The surface that the binder covered on glucose-1-phosphate adenylyltransferase was mostly loop, with a few hydrophobic side chains scattered among charged and polar ones. The binder was an antibody Fv. Every structure and binding effect described here came from computational prediction, and none was measured.

Target sequence: MMPKYMQDTMMLGADYYETDAEVASLLAEGRVPIGIGENTKIKDCIIDKNARIGKNVVIANSAGIQEADRSLEGFYIRSGVTIILKNSVIQDGFVI

Starting design: VH: EVKLLESGPGLVQPSQTLSLTCTVSGFFDPQYAFSWVRQPPGKGLEWIAAILYYGNTRYNSALKSRLSINRDTSKSQVFLKMNSLQTEDTAIYFCTRSKPNSIFDYWGPGTMVTVSS VL: DIQMTQSPPSLSASLGDKVTITCQASQDINPGVAWYQQKPGKAPRQLIRYTDTLQLGTPSRFSGSGSGRDFSFSISNVASEDIASYYCLQYYSEATFGAGTKLEIK

Here is the predicted structure of the unmutated complex.
Amino acid sequence: MMPKYMQDTMMLGADYYETDAEVASLLAEGRVPIGIGENTKIKDCIIDKNARIGKNVVIANSAGIQEADRSLEGFYIRSGVTIILKNSVIQDGFVI
Amino acid sequence: EVKLLESGPGLVQPSQTLSLTCTVSGFFDPQYAFSWVRQPPGKGLEWIAAILYYGNTRYNSALKSRLSINRDTSKSQVFLKMNSLQTEDTAIYFCTRSKPNSIFDYWGPGTMVTVSS
Amino acid sequence: DIQMTQSPPSLSASLGDKVTITCQASQDINPGVAWYQQKPGKAPRQLIRYTDTLQLGTPSRFSGSGSGRDFSFSISNVASEDIASYYCLQYYSEATFGAGTKLEIK
């Protein structure tokens, strides 16, 4: 199991959890479970409730973007901080 | 296989409220977002509104005061209302879907709306 | 508000030509643009996402490139089925399409 790395990041948690069987079913369908997938690296982020962040995701804002409204993709950037919206999905391998 | 089909009134009068329905057939994944995009005859594409995962809404800031987007997951439908119609609102209205990593990747065939006296 | 200046507004090509369409954003954008093809009387179809990533089913003669504010879309070996209007899209701040480029075969 590859570790996940988070730096300067706040998680607001979840309203419910998914059982191991539910997680396995979601993964078999190519969907993303609640939480943060393996080998994902996150920096300077606020993660709202029930966010579904996949495997091998990078949330680093390497371009140093100060403001963005990418809510159609499930996130904002405000003052350089990435804000992952409640109930949003960030697919495996996505880079912010 | 997902398919999107728009339906609406066709012809409406100025000042009336437009009501459009997008019916989603096939797999209705709560991880999809849906948008409305319009195209006046002979002109380009303009994004209007989106409904995201679990009901969050977004609107084109220039049109926001006149818009409402909603969905009914039990009927697999997405709805657009636009108040105070003007002739400039004459357009083909498209329903389009977004996946988490692909914006507007599937489109319905569109429905023509003519705003005329 | 981010404006997308798409050039040229229309383009006439011979079969087999290479054509290039550009979009310039009013500010730097990230991760880039998507490109759409709209044949007459049809809905748009996404060809490219994230500047250069081909969607499944997009022929390899289509390509995209760019960064910052400046983005390009090219069709090599233009074919008759490529007669369409082409649009770039940014979604870095809301969603804004370029004005479109109409491609004709002469």

Numbering runs sequentially along each chain. Residues marked VH or VL are the binder's, and unmarked ones are the target's. Each trial mutated the incumbent, the best design so far, and was compared with it.

The first trial was VH Y53E + VL Y92N. VH Tyr53, in CDR-H2, had rested on Ser88. VL Tyr92, in CDR-L3, had packed against Ile65 and Ala68 and hydrogen-bonded to the backbones of Glu67 and Asp69. With these mutations the predicted interaction was reinforced, and both were kept. Neither new residue made much contact, but VL Ser93 took over the backbone bond to Asp69, and VH Tyr54 reached Val89. Removing two rings may have let the loops settle differently, although VH Asp29 lost its salt bridge to Arg31.

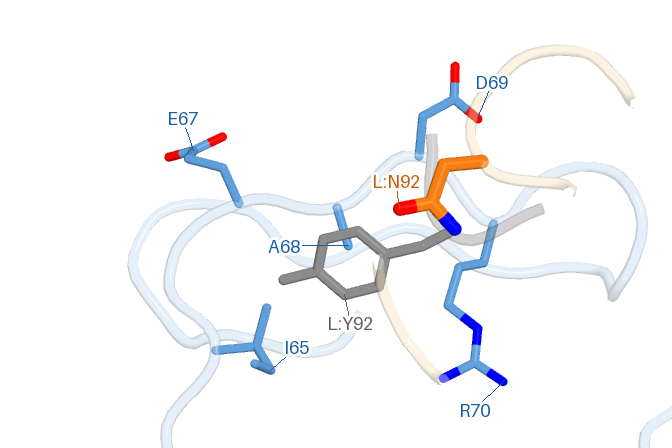
VL Y92N near Ile65, Ala68 and Asp69, with the old side chain gray, the new one orange and target residues blue. Only one of the repeated predictions is pictured each time, with dashes for its possible hydrogen bonds; only those that persist from model to model count as bonds in the text.

Next, VH D29G removed a CDR-H1 aspartate that now only grazed Gly30. The modelled grip stayed about the same, and the incumbent stood. Glycine made no lasting contact, and there had probably been little to lose.

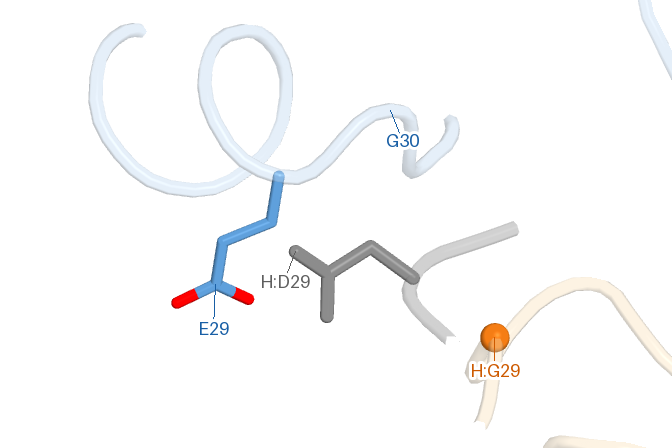
VH D29G near Glu29 and Gly30.

VH P30I + VH R58D replaced a proline with no steady contact and a CDR-H2 arginine that hydrogen-bonded to Ser71 and lay against Leu72. The pair hurt predicted binding and was dropped. VH Ile30 found no partner, while VH Asp58 kept the Ser71 bond but lost Leu72. A short acid may be a poor fit near Asp69, though losing the proline's rigidity could also have mattered.

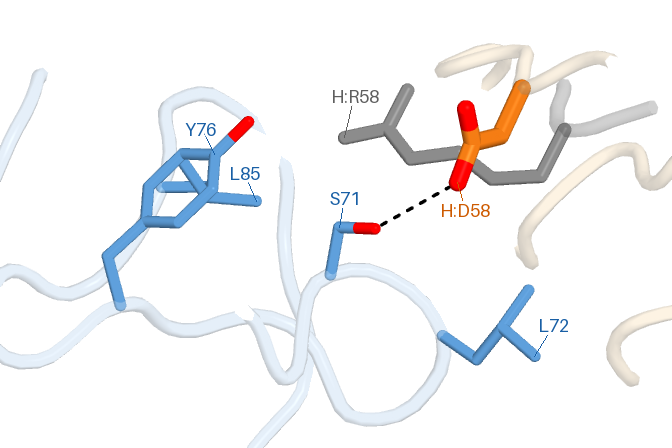
VH R58D beside Ser71 and Leu72.

In VH Y54W + VL S93L, the tyrosine had packed on Arg52 and Val89, and the serine had lain against Asp69, bonded backbone to backbone. The change was very damaging to predicted binding and was discarded. The complex could not be modelled with confidence, so there were no new contacts to interpret. Tryptophan may have been too large for the site, but the leucine could not be excluded as the cause.

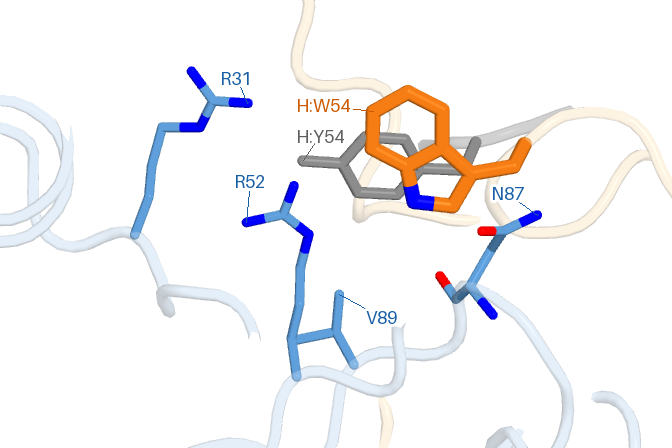
VH Y54W with Arg31, Arg52, Asn87 and Val89.

VH P100N replaced a CDR-H3 proline that sat against Gln91. Through this single mutation the computed interaction was strengthened, and it joined the incumbent. Asparagine still packed on Gln91, and VH Asp29 regained its salt bridge to Arg31. A less constrained loop, with a backbone NH that proline lacks, may have seated the heavy chain better.

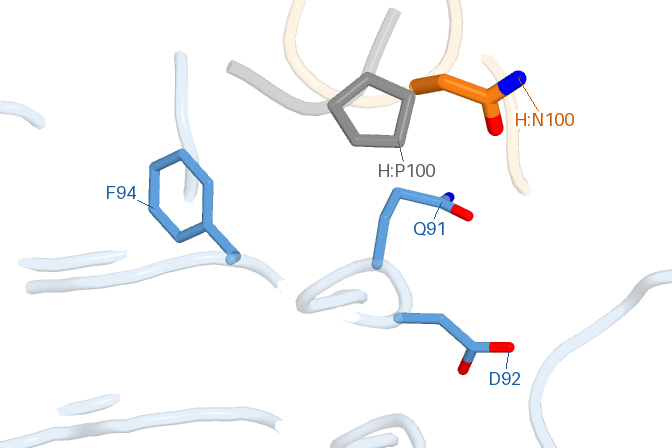
VH P100N near Gln91, Asp92 and Phe94.

The binder was then altered by VH D29H + VL A95F, at that salt-bridging aspartate and at a CDR-L3 alanine that just brushed Leu72. Its predicted grip loosened sharply, and neither mutation was kept. VL Phe95 packed on Leu72, but VH His29 held no contact and VL Ser93 came away from Asp69. Losing the charge pair and wedging in a ring were both plausible causes.

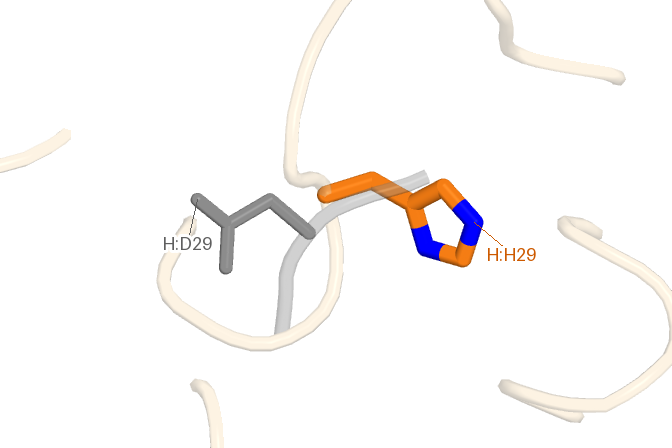
VH D29H, with the old binder laid onto the new pose and no target residue close enough to draw.

VL A95L revisited the same alanine at the edge of Leu72, this time alone. It hurt modelled binding and was set aside. The leucine packed on Leu72 and CDR-H3 gained contacts with Glu73 and Gln91, so the contacts did not explain the loss. Since both larger residues appeared in weaker designs, space here may be limited.

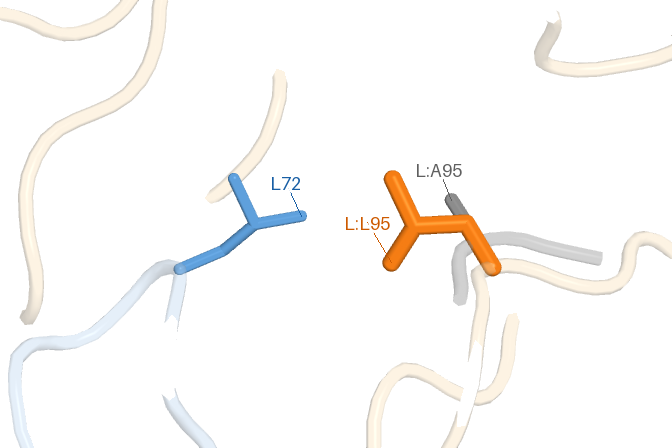
VL A95L beside Leu72.

VH F28R + VL N30Y changed the first CDR of each chain. The phenylalanine had scarcely reached Arg31, while the asparagine had packed on Ile65 and hydrogen-bonded to Arg70. The change helped predicted binding, and both mutations were carried forward. VH Arg28 formed a salt bridge with Glu29, VL Tyr30 lay on Ile65, and VH Tyr54 gained a hydrogen bond to Arg31. The new charge pair and the broader cover for Ile65 could each have contributed.

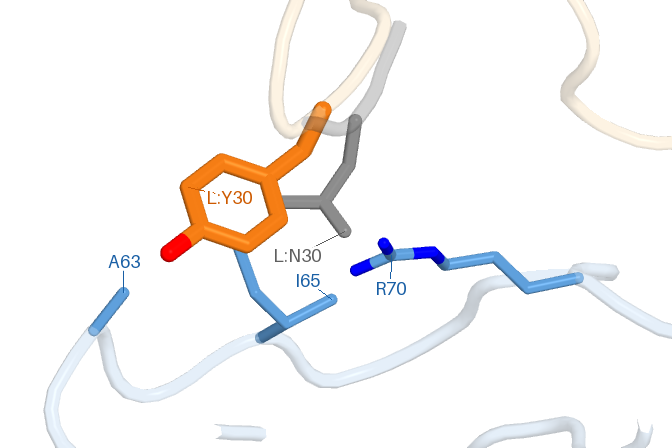
VL N30Y with Ala63, Ile65 and Arg70.

VH E53Q + VL S93R replaced a glutamate that had come to rest on Val89 and the serine bonded to Asp69. The computed interaction was essentially undisturbed, and the incumbent remained. Both new residues kept the old contacts, and the arginine formed no salt bridge with Asp69. Neither contact seemed to depend on charge.

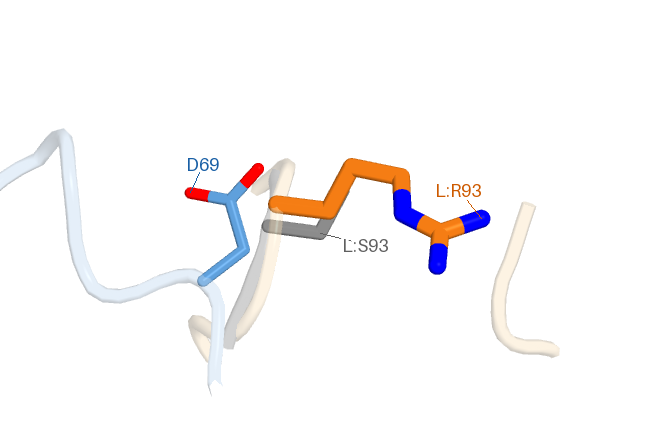
VL S93R beside Asp69.

With VH I103M + VL S93K, the same serine was mutated alongside a CDR-H3 isoleucine that packed on Glu73. The predicted grip held about level, so the pair was not adopted. Methionine exchanged Glu73 for Leu72, and lysine preserved the backbone bond to Asp69. A positive charge at VL position 93 again brought no evident benefit.

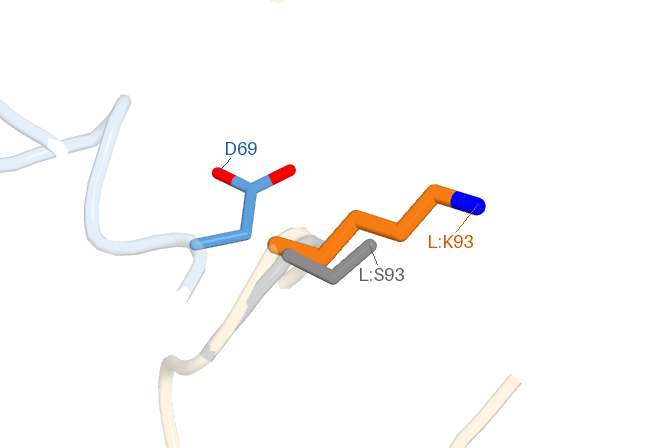
VL S93K beside Asp69.

Next came VH Y54D + VL S93A. The tyrosine by now hydrogen-bonded to Arg31 and packed on Arg52, Asn87 and Val89, while the serine still lay on Asp69. The pair weakened predicted binding and was dropped. The binder shifted, leaving VH Asp54 touching only Lys86, and VL Ala93 kept the backbone bond without the packing. Loss of the well-connected ring was the likelier cause, though it was not tested alone.

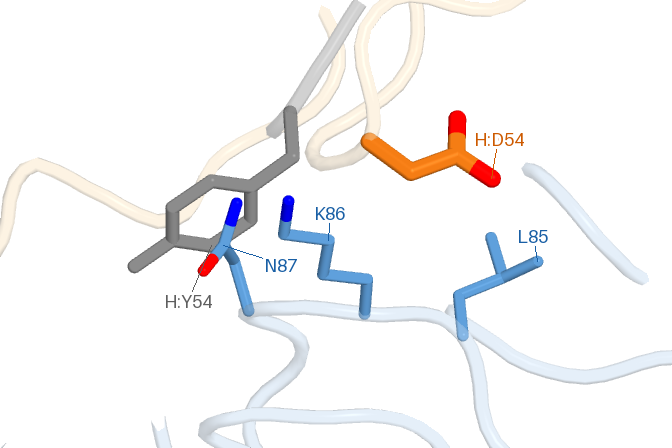
VH Y54D near Leu85, Lys86 and Asn87, with the old binder laid onto the new pose.

VH Q31D + VH R58K + VH K99R + VL S93Y spanned four loops. The glutamine had only skimmed Glu29 and Gln91, and the arginine had held Asp69, Ser71 and Leu72. The lysine had packed on Gln91 and the serine on Asp69. Together the mutations helped modelled binding, and all four entered the incumbent. VH Asp31 formed a salt bridge with Arg31, and VL Tyr93 added packing on Leu72 while keeping Asp69. VH Lys58 retained Ser71 and Leu72 but gave up the salt bridge to Asp69, and VH Arg99 stayed on Gln91. The new charge pair and fuller burial of Leu72 were plausible gains, but no mutation could be credited individually.

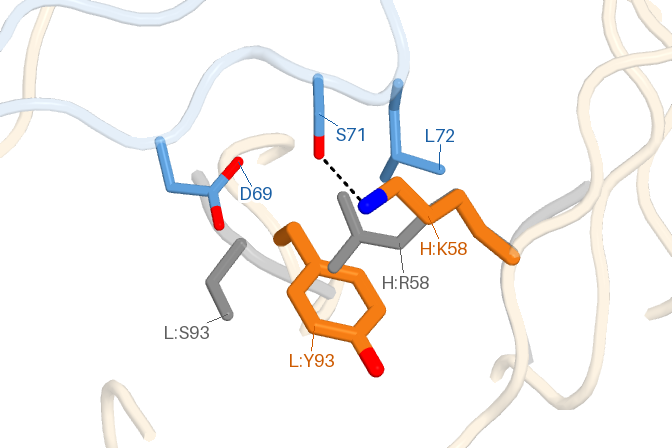
VH R58K and VL S93Y around Asp69, Ser71 and Leu72.

VH R28Y + VH N101G removed the arginine paired with Glu29 and a CDR-H3 asparagine lying on Phe94. The predicted interaction was little changed, and the incumbent stayed. VH Tyr28 packed on Arg31 instead, while the glycine only brushed Glu73 and Gln91. The Glu29 salt bridge therefore looked replaceable, perhaps because other contacts compensated.

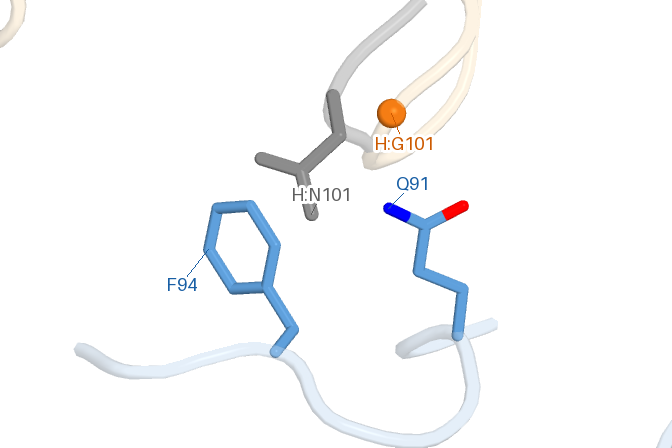
VH N101G near Gln91 and Phe94.

VL G32V + VL E94G altered two residues, in CDR-L1 and CDR-L3, that had no steady contact with the target. The computed grip loosened, and both were left behind. Valine reached Arg70, but VL Pro31 lost it. The backbone bonding to Asp69 passed from VL Tyr93 to VL Asn92 and VL Gly94, and VL Tyr91 left Leu72. Removing one glycine and adding another may have reshaped both loops unfavorably.

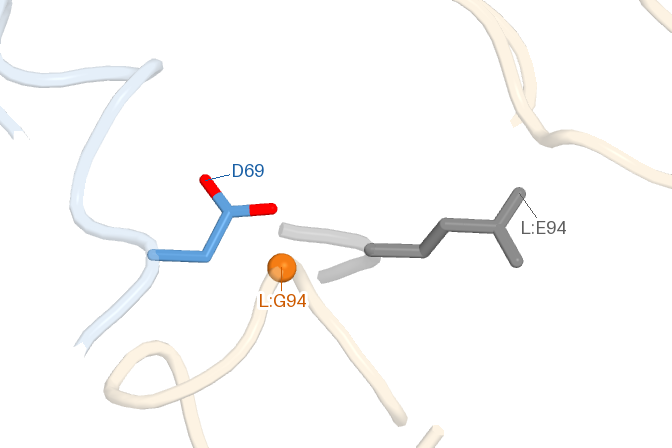
VL E94G beside Asp69.

VH R28Q + VL P31L replaced the arginine bridging to Glu29 and the proline packed on Arg70. Predicted binding suffered badly, and the pair was rejected. VL Leu31 touched Ile65 and Arg70, but VH Gln28 found no partner, and the heavy chain lost some packing on Leu72 and Gln91. Unlike tyrosine, glutamine offered nothing in place of the salt bridge, and losing the proline may also have slackened CDR-L1.

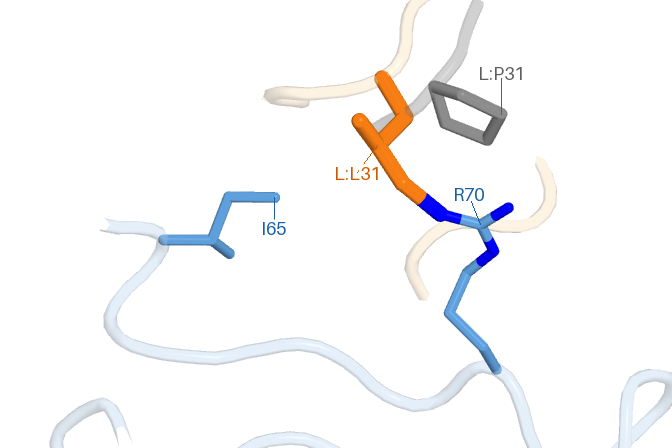
VL P31L with Ile65 and Arg70.

The best design overall came from the twelfth trial, with a confidently modelled interface and far better predicted binding than the start. It carried VH F28R + Q31D + Y53E + R58K + K99R + P100N and VL N30Y + Y92N + S93Y.

Final design: VH: EVKLLESGPGLVQPSQTLSLTCTVSGFRDPDYAFSWVRQPPGKGLEWIAAILEYGNTKYNSALKSRLSINRDTSKSQVFLKMNSLQTEDTAIYFCTRSRNNSIFDYWGPGTMVTVSS VL: DIQMTQSPPSLSASLGDKVTITCQASQDIYPGVAWYQQKPGKAPRQLIRYTDTLQLGTPSRFSGSGSGRDFSFSISNVASEDIASYYCLQYNYEATFGAGTKLEIK

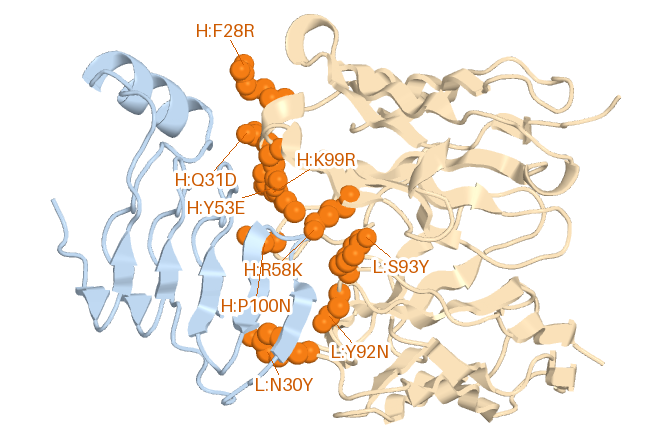
The whole final complex, with the target pale blue, the binder pale orange and side chains that differ from the start as orange spheres.

On this target, the predictions favored enclosing Leu72 with VH Trp47, VH Leu52, VL Tyr91 and VL Tyr93, plus a long basic residue at VH 58 that also bonded to Ser71. Asp69 was held through the backbone of VL 93, a position that accepted several side chains. Arg31 suited a nearby CDR-H1 aspartate and a tyrosine at VH 54, which also covered Arg52, Asn87 and Val89. Glu29 paired with arginine at VH 28, although tyrosine was tolerated there. Ile65 and Arg70 lay under VL Tyr30 and VL Pro31, and asparagine outdid proline at VH 100, beside Gln91.

The predictions argued most directly against bulk at VL 95. On the weaker evidence of paired mutations, they also disfavored an acid at VH 58, replacing VH Tyr54 or VL Pro31, and adding or removing glycines in the light-chain loops.